Client: How can a binder cover an oily patch while accommodating the charged side chains around it? That is the problem at this site on a bacterial anaerobic benzoate catabolism transcriptional regulator.

The target: MSIESKSILDIFARNVKKRRNELGISQEKLAELSGLHRTYIGMIERSEKNITLLNIQKISKALNVEISTLLKEE

The starting nanobody: QLQLVESGGGLVQAGGSMRLSCAASGSVSTYFMGWHRQAPGKQRELVAAIVGGGTAYDDSVKGRFTISRDNTKNTVYLQMNSLKVEDTAVYYCARFDGRGSKKKGYWGQGTQVTVSS

Consultant: Numbering runs sequentially along each chain, without an antibody scheme. The target's L23, I25 and L33 form the patch, bordered by R19, E22, K29, E32 and polar N64. All structures here, and all gains, losses and ties, are computed rather than measured.

Client: With G98->P + S101->T, does the binder become less sticky?

Consultant: No, it is predicted to become stickier, making this mutant the running best. Both edits lie in CDR3. Glycine only grazes the target, whereas proline rests against target N64 and may also stiffen the loop. Neither side chain at 101 makes lasting contact, so proline is the likelier contributor, though the pairing leaves that open.

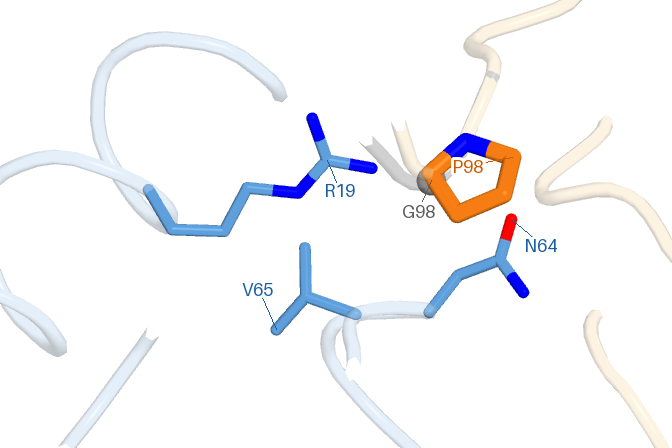
G98->P beside target R19, N64 and V65, with the old side chain gray, the new one orange and target residues blue. The close-ups each come from a single predicted structure, whose polar contacts are dashed; the text follows the consensus of the predictions, so the two can differ.

Client: Rate Y57->L + D97->S as positive, negative or null for affinity.

Consultant: Strongly negative, the predictions say. Binder Y57 in CDR2 and D97 in CDR3 make backbone hydrogen bonds with target K29 and R19, respectively. The mutant has no reliable placement. The original side chains may support those loop shapes, but the edits' effects cannot be separated.

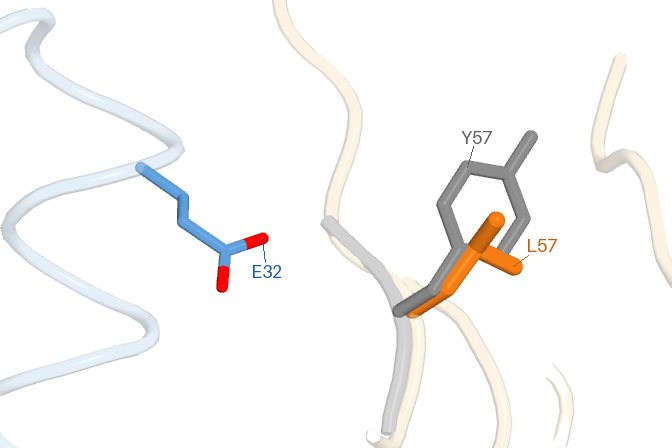
Y57->L beside target E32.

Client: I'm worried D58->Q + P98->Y might wreck binding. Should I be?

Consultant: Yes, binding is predicted to worsen sharply. Binder D58 in CDR2 only brushes target K29, while binder P98 leans on target N64. A large tyrosine might crowd that spot, but without a trustworthy bound structure, either edit could be responsible.

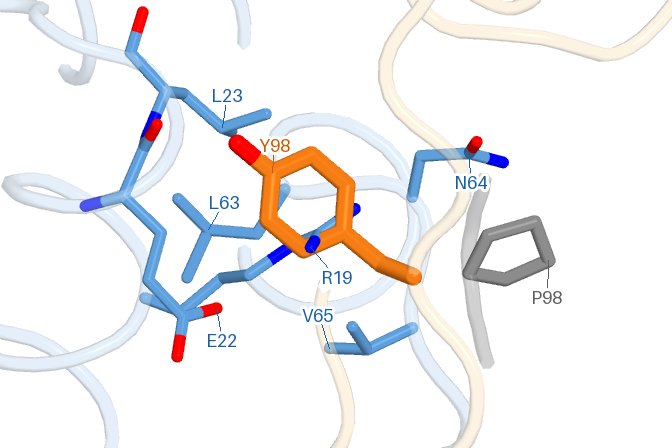
P98->Y overlaid on the earlier pose, near target R19, E22, L23 and N64.

Client: Could T30->H weaken the interaction?

Consultant: Unlikely; predicted binding stays similar, and the running best keeps threonine. Either residue at this CDR1 position makes a backbone hydrogen bond with target N64, which may explain the tolerance. Binder A56 loses its contact with target K29 at no evident cost.

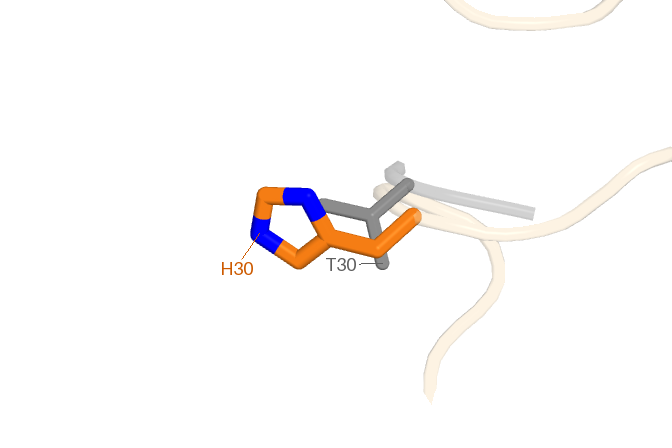
T30->H, with no target residue close enough to draw.

Client: Does F32->Y + D58->M cost us anything in binding?

Consultant: Yes, a great deal of predicted binding is lost. Binder F32 in CDR1 nestles against target L23, I25, L33 and N64, with a backbone hydrogen bond to the last, while binder D58 is peripheral. No convincing complex emerges. Burying tyrosine's hydroxyl among hydrocarbons could be costly, though methionine may contribute too.

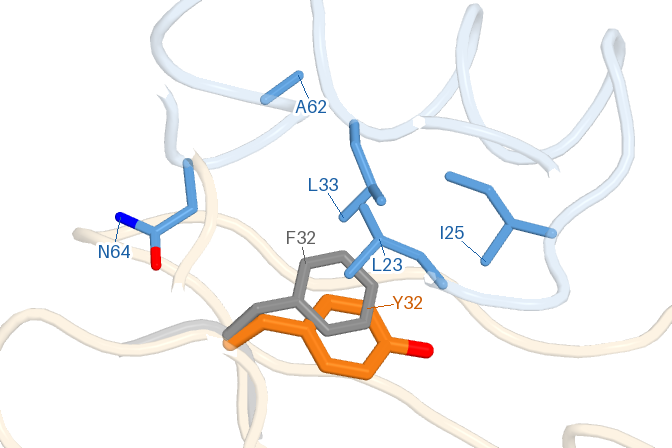
F32->Y overlaid on the earlier pose, near target L23, I25, L33 and N64.

Client: Determine whether Y31->N + F32->L retains, exceeds or falls short of the binding of the running best.

Consultant: It is predicted to fall far short, with no dependable binding arrangement. CDR1 gives up two rings: Y31, which skims target N64, and F32, which covers the oily patch. Those contacts suggest that losing F32 matters more.

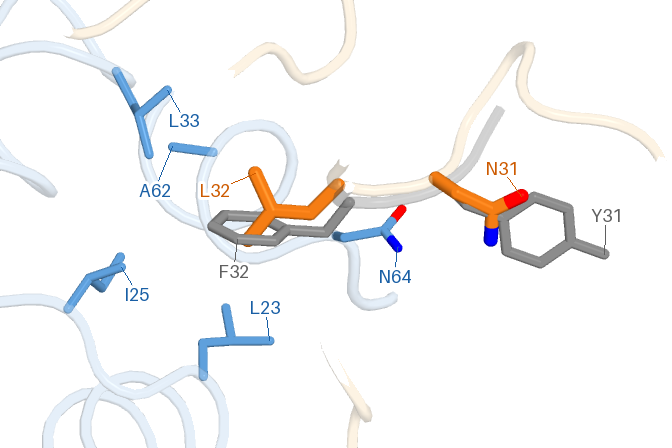
Y31->N + F32->L with target L23, I25, L33 and N64.

Client: With F32->L alone, is the binder less sticky?

Consultant: Yes, far less in the predictions, so this edit suffices for a large loss. Again the complex is uncertain. Leucine is still hydrophobic, which suggests that spanning target L23, I25 and L33 takes phenylalanine's broad, flat ring.

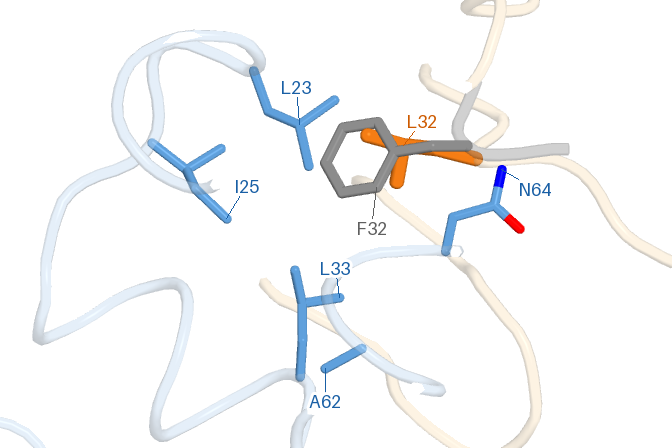
F32->L with target L23, I25, L33 and N64.

Client: How would you rate A56->Q + K103->R: positive, negative or null?

Consultant: Very negative for expected affinity. Binder A56 in CDR2 tucks against target K29, E32 and L33, where glutamine may not fit. In CDR3, K103 lies near the target's positive K18, and arginine keeps that like charge. With no credible placement for the mutant, neither explanation is established.

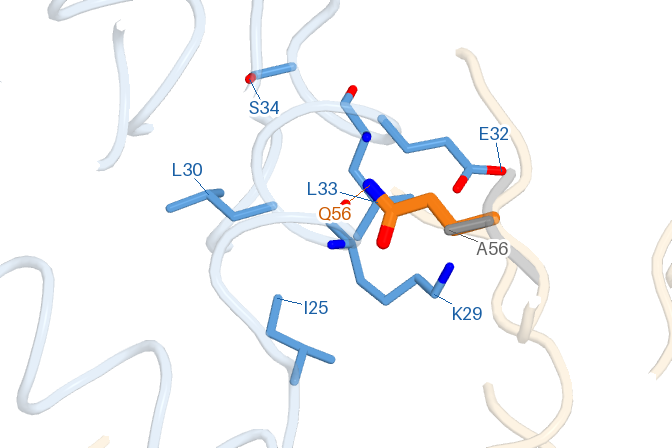
A56->Q overlaid on the earlier pose, near target K29, E32 and L33.

Client: Should I worry that F96->T might wreck binding?

Consultant: Yes, a steep drop is predicted. Binder F96 in CDR3 lies against target L23, and the threonine mutant finds no clear seat. A short, polar side chain probably cannot replace the ring's hydrophobic surface.

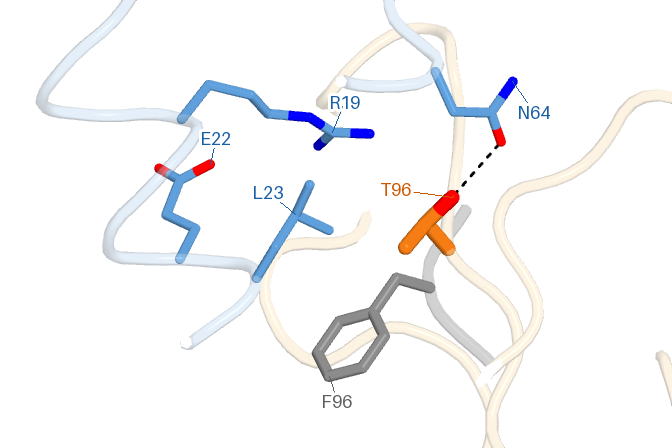
F96->T with target R19, E22, L23 and N64.

Client: Could G54->K weaken the interaction?

Consultant: Unlikely; it is expected to strengthen it, and K54 joins P98 and T101 in the running best. Glycine at this CDR2 position hardly reaches target L33, whereas lysine lies against it. No salt bridge appears, so the benefit plausibly comes from lysine's hydrocarbon stem.

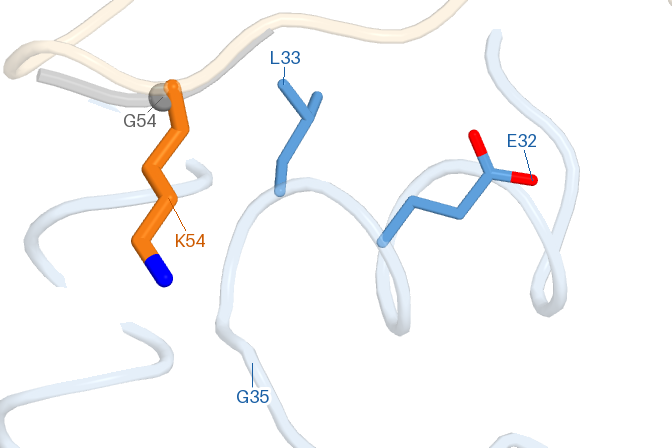
G54->K with target E32, L33 and G35.

Client: Does F96->T + P98->G cost us anything?

Consultant: Yes, computed binding falls heavily. Binder T96 still touches target L23 and adds a backbone hydrogen bond with target N64, but glycine gives up proline's snug contact there. Since F96->T is already damaging alone, this says little about proline's own worth.

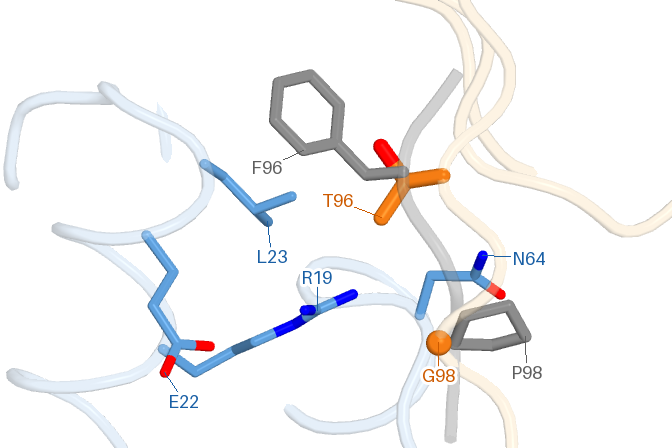
F96->T + P98->G with target R19, E22, L23 and N64.

Client: Does F32->Q + A56->H retain, exceed or fall short of the running best's binding?

Consultant: It falls far short in the predictions. Glutamine puts a polar amide where binder F32 covers the oily patch, and histidine adds bulk where binder A56 meets target K29 and L33. Either could disrupt the fit, and the new contacts are too uncertain to interpret.

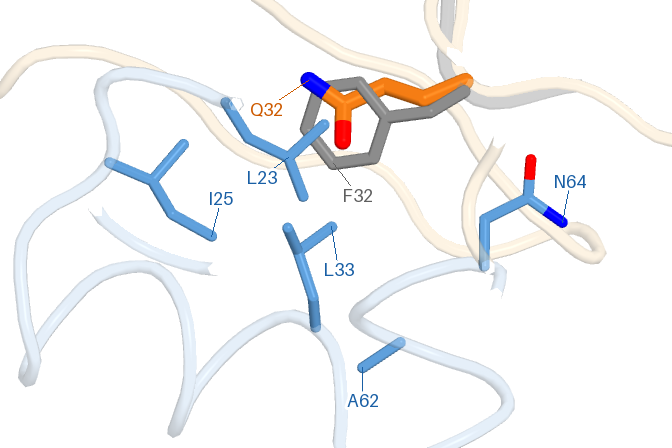
F32->Q overlaid on the earlier pose, near target L23, I25, L33 and N64.

Client: With T55->V + D58->E, does the binder become less sticky?

Consultant: No, it is modelled as about equally sticky, so neither edit is kept. Both sit at CDR2's margin of contact. Threonine grazes target E32 and L33, valine only L33, and either acid just brushes target K29. Such light contacts probably leave little to gain or lose through conservative edits.

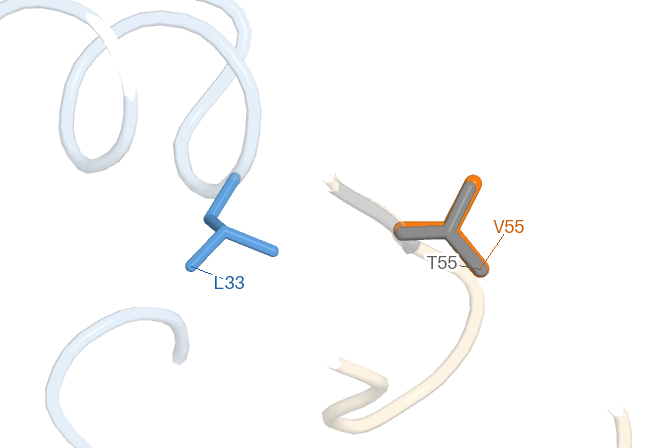
T55->V beside target L33.

Client: Rate T101->S + K103->V as positive, negative or null.

Consultant: Positive for predicted affinity, and both enter the running best. Beforehand, neither CDR3 residue holds a lasting contact. Now V103 settles against target R19, E22 and L23, while S101 lightly touches the surface nearby. Backbone hydrogen bonds form from binder G100 and K102 to target R19, and from binder Y57 to target E32, although binder F32 and V51 let go of target N64. Valine plausibly suits the leucine and the charged residues' carbon stems, but its contribution is not isolated.

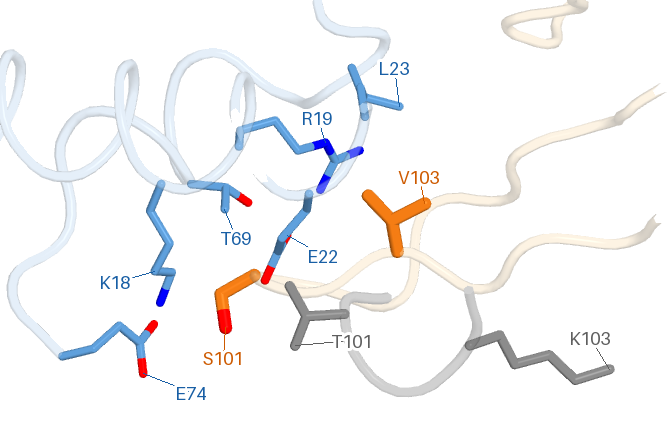
T101->S + K103->V, with the old binder overlaid on the new pose, near target K18, R19, E22 and L23.

Client: I'm worried about F96->T in this new setting. Should I be?

Consultant: Yes, binding is again predicted to be much worse. Threonine touches target L23 and hydrogen-bonds to target N64, which binder F32 and P98 now also contact. However, binder V103 leaves target L23, and binder G100 loses its bond to target R19. The ring may help position the rest of CDR3.

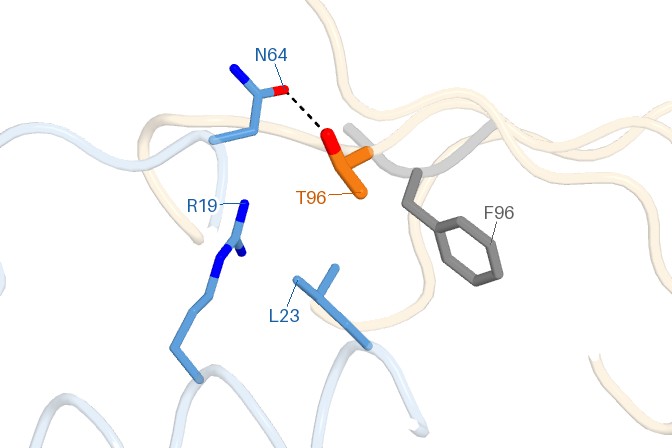
F96->T with target R19, L23 and N64.

Client: Could D58->E + S101->Y weaken the interaction?

Consultant: Yes, it is expected to weaken it greatly. Binder E58 skims target K29 as aspartate does, and binder Y101 finds no stable partner. Binder K102 and V103 lose their hold on target R19, and binder Y57 loses its bond to target E32. New backbone bonds from binder F32 and D97 to target N64 and R19 apparently cannot compensate. Because D58->E is tolerated alongside T55->V, I suspect that tyrosine's bulk displaces the loop.

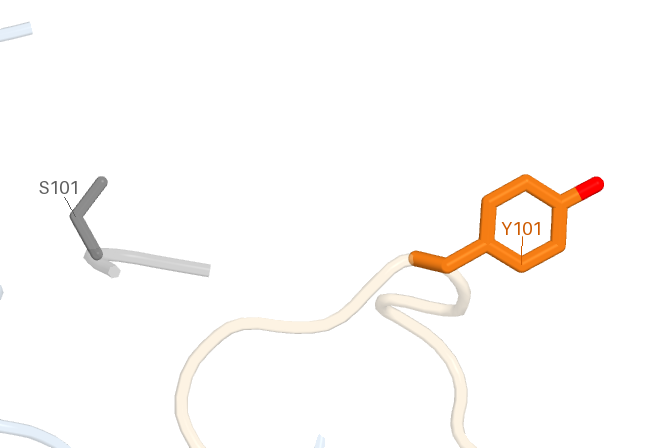
S101->Y, with the old binder overlaid on the new pose and no target residue close enough to draw.

Client: Which design ranks best overall?

Consultant: The one carrying G54->K + G98->P + K103->V, with serine back at 101. Its predicted binding is far better than the start's, and its interface is modelled with confidence.

Its sequence: QLQLVESGGGLVQAGGSMRLSCAASGSVSTYFMGWHRQAPGKQRELVAAIVGGKTAYDDSVKGRFTISRDNTKNTVYLQMNSLKVEDTAVYYCARFDPRGSKVKGYWGQGTQVTVSS

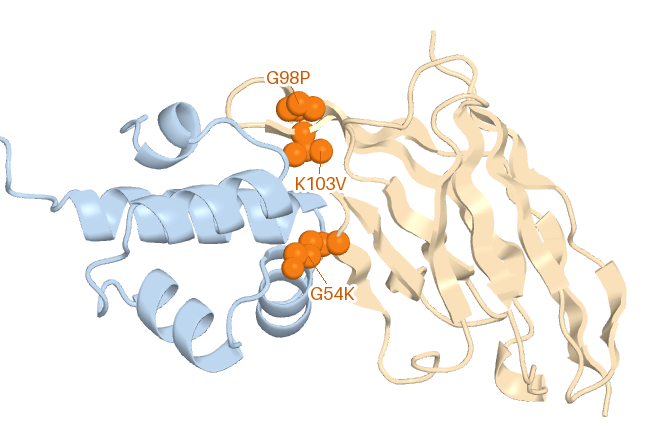
The final complex, with the target pale blue, the binder pale orange and side chains that differ from the start as orange spheres.

Client: So what does this target want from a binder?

Consultant: The predictions favor phenylalanines at binder positions 32 and 96, covering target L23, I25 and L33, with binder V51 and a small A56 alongside. They favor extending that cover with K54 against target L33 and, on evidence from paired edits, P98 and V103 in CDR3. At the rim, binder D59 and K62 form salt bridges with target K29 and E32, though no mutant tests them. Binder Y57, G100 and K102 supply backbone hydrogen bonds.

The predictions argue against leucine at 32 and threonine at 96, even when the latter adds a hydrogen bond. Less certainly, they discourage polar groups at 32 and bulky side chains at 56, 98 or 101.